Design review of a minibinder against a cupin domain protein

The target is a cupin domain-containing protein from the Terrabacteria group. Its site is a patch of strands and neighboring loops, where aromatic and aliphatic side chains lie among polar groups and accessible backbone.

Target sequence: MMFKKIIIPKEELQFRQDGFDNKYLINEGSRAIGLFAISKNQEIPAQISAQDVCFFIIEGNIEVMLDDKNFNMKEGELLLIPKQTAYTVKMIEDTKFLTVRM

Starting binder, 76 residues: MSLAKIRILAAGMGDPEETAKYYKKNEPEKFKELVKYFKEEFSEEELREILSQSDEEIKSEKLRFVKHVILLYLEQ

This is the structural model for those sequences.
């Protein structure tokens, strides 16, 4: 657990040779904070959450695809996805991002 | 579905249970692929151990997803 310690998220992960790495800062079932480092052109297949989901781009560029619209997200941008909404993610560039389920 | 995509999906940003239900309902052929892959990756004993635990006892998002995929497979 990393409580009471300043975290620099982009330094917590490196892009791996196989193109994917992750680390959960909190992982307690219904609530989670995750860090991801995923290489360009990788795609995260459709996922859905019982909780609202936050995506925050630490560095890079992704496309988030929902049923009704798509979002292109760059460094410093944040997207809130309502619970029970399926989403797919494509890495336009090598990307580090944070997710929150709440 | 490729092995790389399965590994990313299992690492999960969504809810393992809800995502497993989504695949069973909306992507049944991909659901079958997930079942096959997980039954090849884990022994019967490992699967029994995973299935015996609550989501709170399981510390891994991947193993929670495995649990819910296999539970849904066994329920059909």
């Amino acid at each position: 657990m990393m409580f009471k310690k300043i975290i620099i998220p982009k330094e917590e992960l490196q892009f791996r040779q196989d193109g994917f790495d992750n680390k959960y800062l909190i992982n307690e079932g219904s609530r989670a904070i995750g860090l991801f480092a995923i290489s360009k052109n990788q795609e995260i297949p459709a996922q859905i959450s019982a909780q609202d989901v936050c995506f925050f781009i630490i560095e890079g560029n992704i496309e988030v695809m929902l049923d009704d619209k798509n979002f292109n997200m760059k460094e410093g941008e944040l997207l809130l996805i309502p619970k029970q909404t399926a989403y797919t993610v494509k890495m336009i560039e090598d990307t580090k991002f944070l997710t929150v389920r709440m | 579905m490729s092995l790389a995509k399965i590994r990313i999906l299992a690492a999960g940003m969504g809810d393992p249970e809800e995502t497993a239900k989504y695949y069973k309902k909306n992507e049944p052929e991909k659901f079958k692929e997930l079942v096959k892959y997980f039954k090849e990756e884990f022994s019967e004993e490992e699967l029994r151990e995973i299935l015996s635990q609550s989501d709170e006892e399981i510390k891994s998002e991947k193993l929670r997803f495995v649990k819910h995929v296999i539970l849904l497979y066994l329920e059909q």

Nothing here is measured in a lab: every structure is modelled, and every effect is called from a prediction. Each round tests one or more replacements on the incumbent, the best design up to that point.

At the start, the binder's first helix lies against target F20 and the stretch from Q42 to Q47. The loop that follows sets binder M13 among target F36, I44, F55 and F97. The second helix runs along target A46 to A50, and the fifth reaches target Y24, N27 and R101.

Round 1 tries R64K in the fifth helix, and the complex is predicted to form about as readily. The arginine hydrogen-bonds to target N27, whereas the shorter lysine only grazes it, and the backbone of binder M13 loses its bond to target R101. Neither bond seems essential in this design. The incumbent keeps R64.

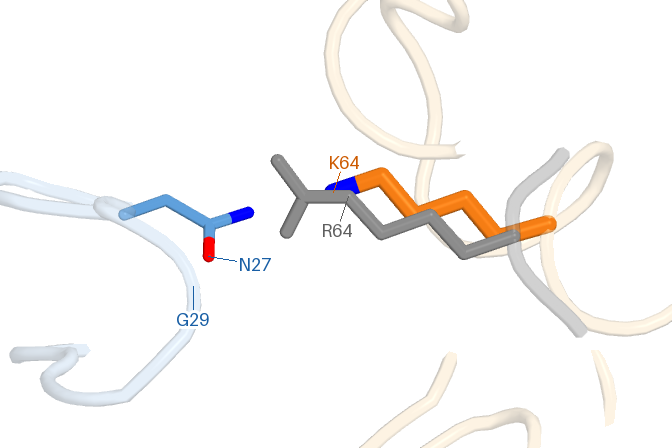
R64K beside target N27 and G29, with the old side chain in gray, the new one in orange and target residues in blue. These views use one predicted model apiece and draw its polar contacts as dashes; the text follows the consensus of the predictions, so the two can differ.

In round 2, under L9F in the first helix, predicted binding is preserved. Leucine rests on target P45 and Q47 and makes a backbone hydrogen bond to Q47, while phenylalanine keeps only the P45 contact. Binder K5 also parts from target E43 and P45. The larger ring brings no evident benefit, and L9 stays.

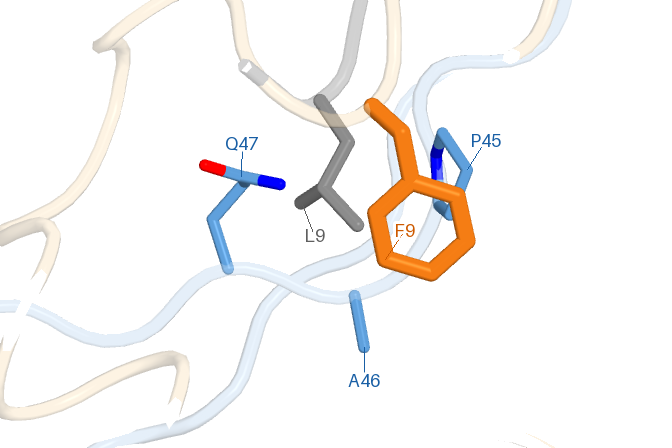
L9F with target P45, A46 and Q47.

Round 3 makes the same position smaller with L9V, which the model rates a wash. Valine also retains P45 and gives up Q47, while neighboring binder I8 gains a contact with P45. A small hydrophobic group appears sufficient to cover the proline ring, but the incumbent is unchanged.

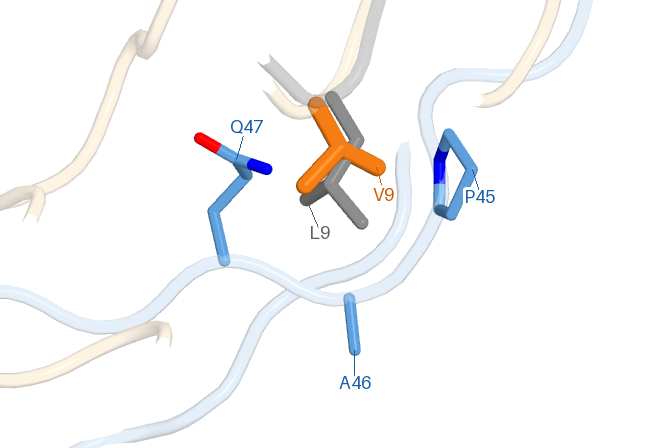
L9V alongside target P45, A46 and Q47.

The K59E form of the binder, in round 4, is expected to grip the target about as tightly. Lysine and glutamate alike only brush target N27 from this loop position. Reversing the charge probably matters little because neither side chain has a close partner on the target. K59 remains.

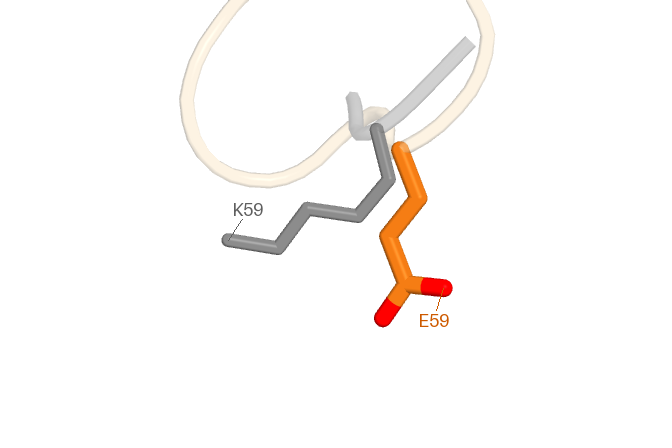
K59E, with no target residue near enough to be drawn.

Round 5 brings A11M to the end of the first helix, and the computed effect on binding is neutral. Alanine sits against target F20 and bonds through its backbone to target Y24. Methionine keeps F20 and reaches target N22 but loses the Y24 bond, so the gain and loss may cancel. It is not adopted.

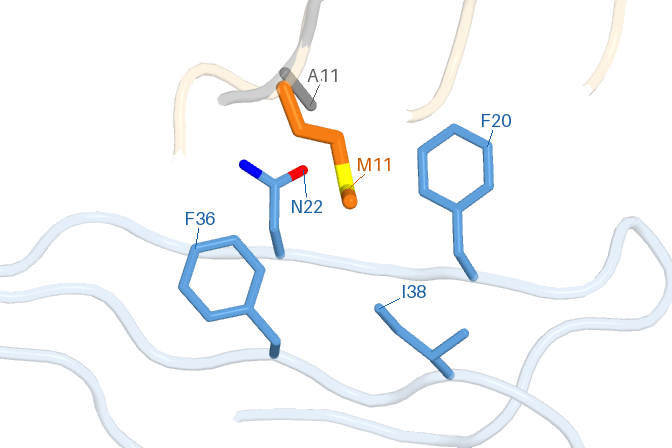
A11M among target F20, N22, F36 and I38.

If the binder takes L9I, as in round 6, the modelled complex forms about as readily as before. Like valine, isoleucine holds target P45, lets go of Q47 and is accompanied by a new contact between binder I8 and P45. The starting design seems indifferent to the shape of this hydrophobic side chain, and it remains the incumbent.

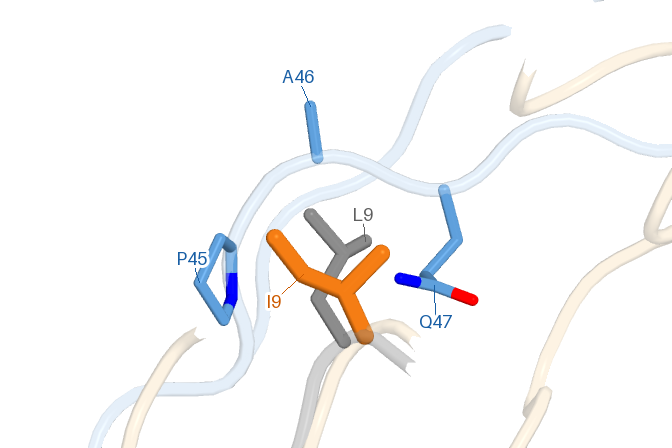
L9I next to target P45, A46 and Q47.

Under M13G in round 7, binding is predicted to be preserved. Methionine fills the hydrophobic pocket of target F36, I44, F55 and F97, with backbone bonds to target Q47, Y87 and R101. Glycine leaves only glancing contacts, and binder L9 and G12 lose backbone bonds too. The contacts do not explain why so much loss is tolerated, though the result suggests that methionine contributes less than its burial implies. M13 stays.

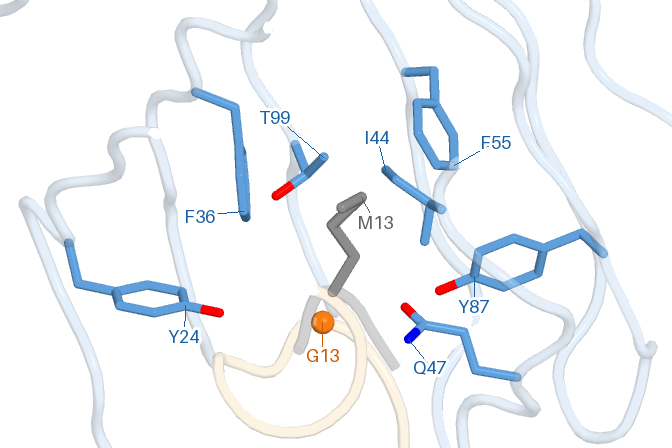
M13G with target Y24, F36, I44, Q47, F55, Y87 and T99.

Round 8 tests K5Q in the first helix, and it is a predicted improvement. Lysine forms a salt bridge with target E43 and leans on target P45. Glutamine keeps only P45, and the backbone bond from binder L9 to target Q47 disappears. These losses offer no explanation for the gain, but the salt bridge is apparently dispensable, as exposed ion pairs often are. The Q5 design becomes the incumbent.

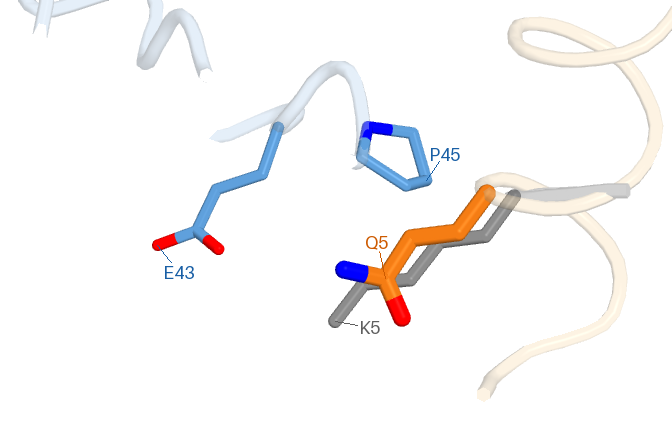
K5Q beside target E43 and P45.

The E61Q form, in round 9, is modelled to hold the target about as tightly. From the fifth helix, glutamate contacts target Y24, hydrogen-bonds to N27 and pairs with R101. The neutral amide gives up N27 and the salt bridge, and adds a hydrogen bond to Y24. This looks like an even exchange of polar partners, and E61 is retained.

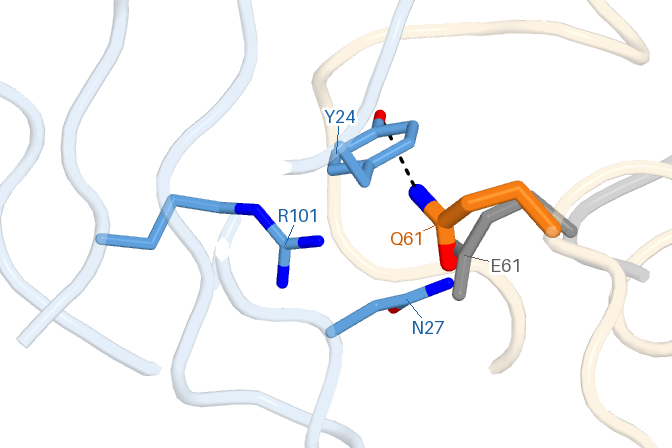
E61Q with target Y24, N27 and R101.

Round 10 combines L3A and I8L in the first helix, and the computed effect is favorable for binding. Position 3 has no lasting contact with the target before or after. Leucine at position 8 meets the same target residues as isoleucine, F20, I38, Q42 and I44, while binder T19 gains a contact with target Q47. Leucine and alanine both suit helices, so a steadier helix or a better fit is plausible, but neither replacement can be credited alone. Both carry forward.

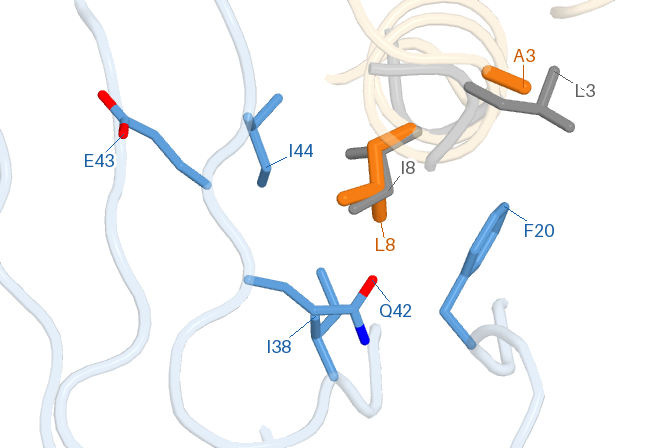
I8L and L3A, with target F20, I38, Q42, E43 and I44.

If the binder takes G14M and Y23N together, in round 11, the complex is predicted to form far less readily. In the loop, methionine replaces the glycine's backbone bond to target Q47 with side-chain contact. In the second helix, asparagine keeps the tyrosine's hydrogen bond to the backbone of target A46 but no longer lies against that residue. Crowding of the loop, loss of the aromatic ring or both could be responsible. A new salt bridge from binder R7 to target D18 does not compensate, and the pair is dropped.

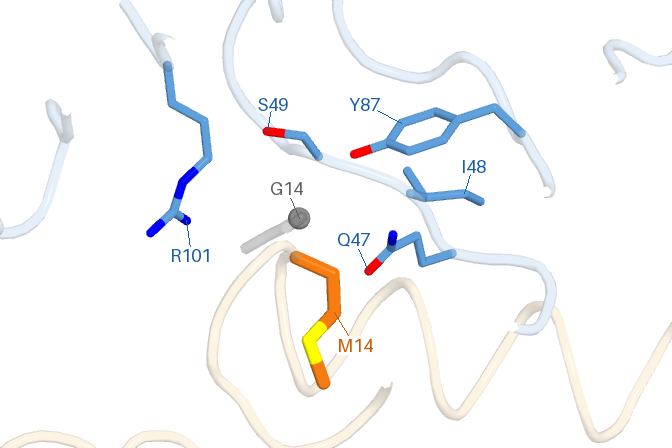
G14M near target Q47, I48, S49, Y87 and R101.

Under L8V and T19S in round 12, modelled binding is severely impaired. Valine still reaches target F20 and I44 but falls short of I38 and Q42. Serine, in the second helix, keeps the threonine's bond to the backbone of target I48 but loses contact with Q47, and binder R64 loses its bond to target N27. Each replacement removes carbon from the interface, so looser packing is a reasonable inference, though their shares are unknown. L8 and T19 stay.

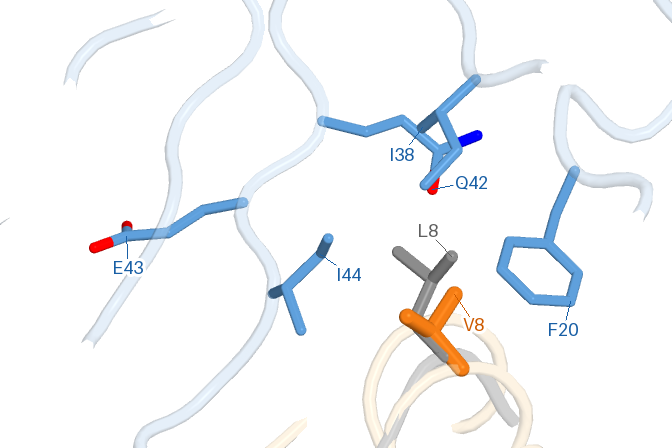
L8V facing target F20, I38, Q42, E43 and I44.

Round 13 pairs A4Q with M13P, and the prediction is an improvement. Alanine at position 4 has no stable partner, whereas glutamine lies against target Q42 and hydrogen-bonds to it. Proline keeps F36 in the target pocket, trades I44 and F97 for packing against Q47, F55, Y87 and T99, and shifts its backbone bonding to R101. Nearby, binder G14 gains a bond to target R101, and binder D15 gains bonds to target S49 and Q51. Proline may fix the loop in a useful shape, but the new glutamine could equally account for the gain. Both enter the incumbent.

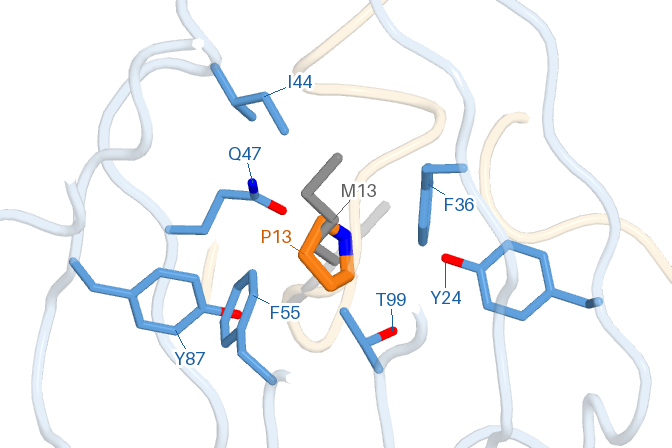
M13P among target Y24, F36, I44, Q47, F55, Y87 and T99.

Round 14 returns to E61Q, and this form is now expected to grip the target more tightly. The incumbent's glutamate still pairs with target R101 but has lost its hydrogen bond to N27. Glutamine, which can both donate and accept, bonds to target Y24 and N27 together, and binder L9 regains its backbone bond to target Q47. In round 9 the same replacement gave up an N27 bond, while here it restores one, which may explain the different outcomes. Q61 is kept.

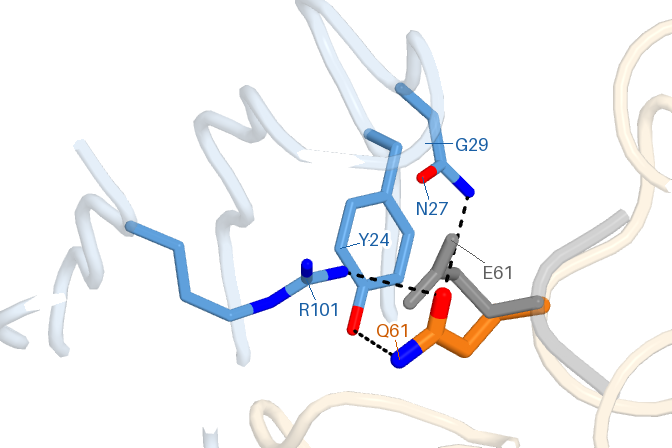
E61Q alongside target Y24, N27, G29 and R101.

Round 15 applies P13L and T19N, with a strongly unfavorable computed effect on binding. Leucine reaches target F55 and F97 and leaves Y87. Asparagine retains the bond to the backbone of target I48 and adds one to Q47. However, binder D15 loses the bonds to target S49 and Q51 that arrived in round 13, and binder L9 loses its bond to Q47. The loop's seating may matter more than filling the pocket, which would also fit the tolerance of glycine at position 13, but either replacement could be at fault. Neither is adopted.

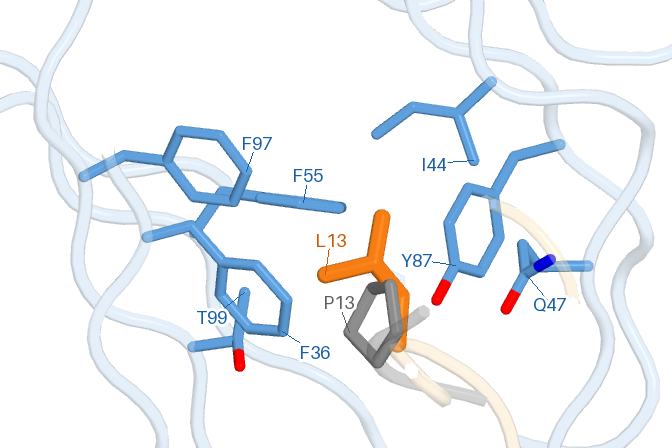
P13L with target F36, I44, Q47, F55, Y87, F97 and T99.

If the binder takes L9V and K59D, in round 16, the complex is expected to form about as readily. Valine reproduces the leucine's contact with target P45 and its backbone bond to Q47. Aspartate loses only the lysine's faint contact with target N27. This agrees with the earlier tolerance of valine at position 9 and an acid at position 59, and the incumbent stands.

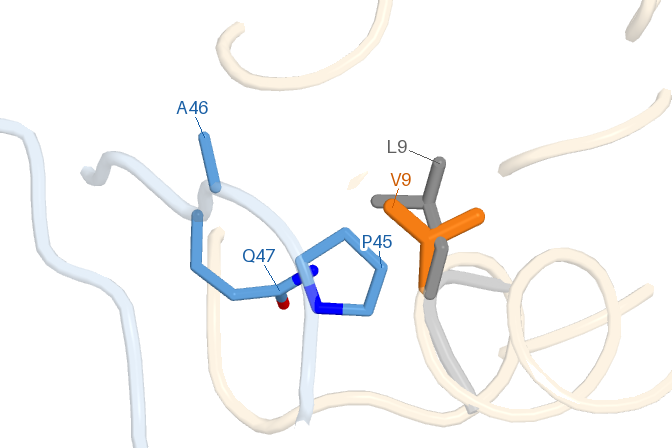
L9V beside target P45, A46 and Q47.

Under G12S in round 17, predicted binding is greatly impaired. Serine keeps the glycine's backbone bond to target Y24 and even adds a hydrogen bond to target Q47. Yet binder P13 loses contact with target I44 and Y87, and binder L9 loses its Q47 bond. Glycine can adopt backbone angles and fit spaces that other residues cannot, so even a small side chain probably unsettles this loop. G12 remains.

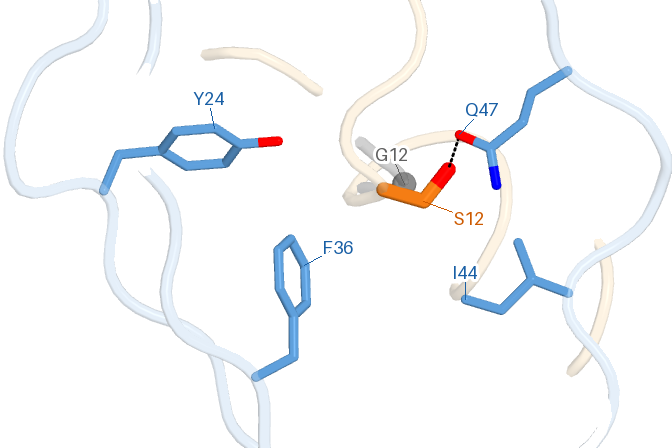
G12S among target Y24, F36, I44 and Q47.

Round 18 tries T19Y, which the model rates a setback. Threonine hydrogen-bonds to the backbone of target I48, while tyrosine loses that bond and lies against Q47. Bonds from binder A11 to target Y24 and from binder Q61 to target N27 also disappear, suggesting that the bulky ring shifts the binder. The serine and asparagine designs kept the I48 bond and fared worse still, though each carried another replacement, so that bond alone is no guarantee. T19 stays.

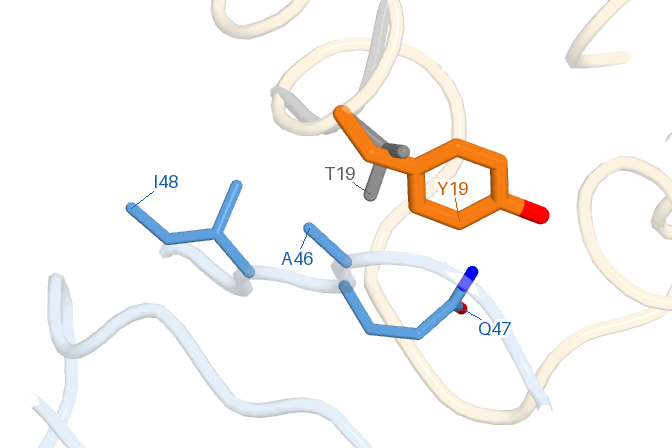
T19Y next to target A46, Q47 and I48.

The L9F form, revisited in round 19, is predicted to grip the target far less tightly. Phenylalanine touches target P45 and Q47 but loses the backbone bond to Q47, while binder Q4 stops packing against target Q42 and binder Y22 against target A46. Losing the Q47 bond was harmless in earlier rounds, so it is unlikely to be the whole cause. The revised interface may simply have less room for a ring than the starting one did in round 2. L9 is retained.

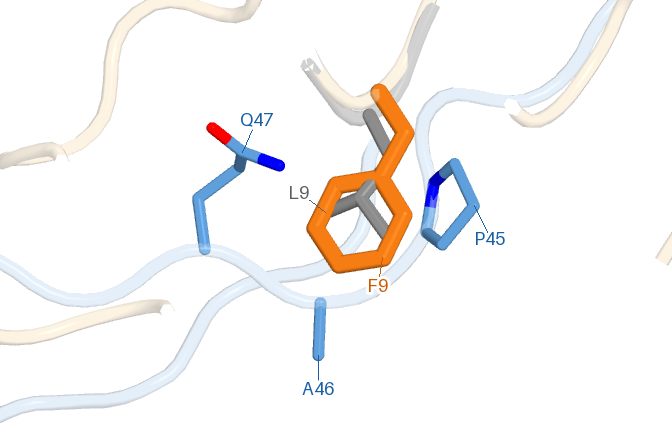
L9F against target P45, A46 and Q47.

The best design is the incumbent from round 14, carrying L3A, A4Q, K5Q, I8L, M13P and E61Q. It is predicted to bind far better than the start, and its interface is modelled with confidence.

Final binder: MSAQQIRLLAAGPGDPEETAKYYKKNEPEKFKELVKYFKEEFSEEELREILSQSDEEIKSQKLRFVKHVILLYLEQ

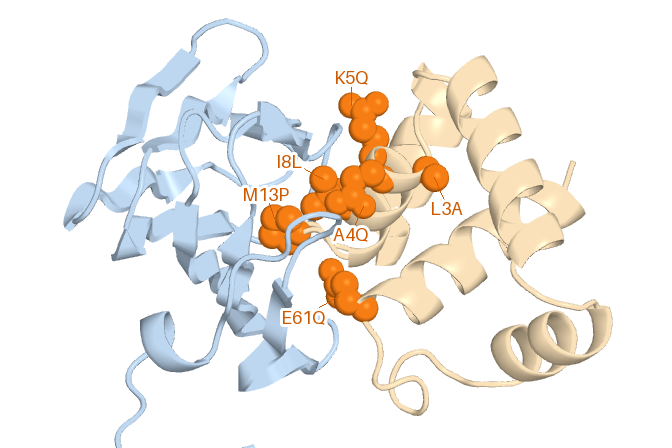
The whole final complex, with the target in pale blue, the binder in pale orange and side chains that differ from the start as orange spheres.

For this target, the predictions favor a compact loop at binder positions 12 to 15. That means glycine at 12, with proline at 13 against target F36, I44 and Y87, glycine at 14 bonding to target Q47, and aspartate at 15 engaging target I48, S49 and Q51. In the first helix they favor leucine at 8 over target F20, I38 and I44, a modest aliphatic side chain at 9 on target P45, and glutamines at 4 and 5. The second helix does best with threonine at 19 bonding to the backbone of target I48, supported by the untested Y22 and by Y23 around target A46. In the fifth helix, glutamine at 61 suits target Y24 and N27, while position 59 tolerates either charge. The preferences at 4, 8, 13, 14 and 23 rest on paired replacements and are less certain.

The predictions argue against a side chain at 12 and against aromatic bulk at 19 or, in the refined interface, at 9. They give no reason to protect the salt bridges to target E43 and R101, and they do not reward an added contact when it comes with a disturbed loop.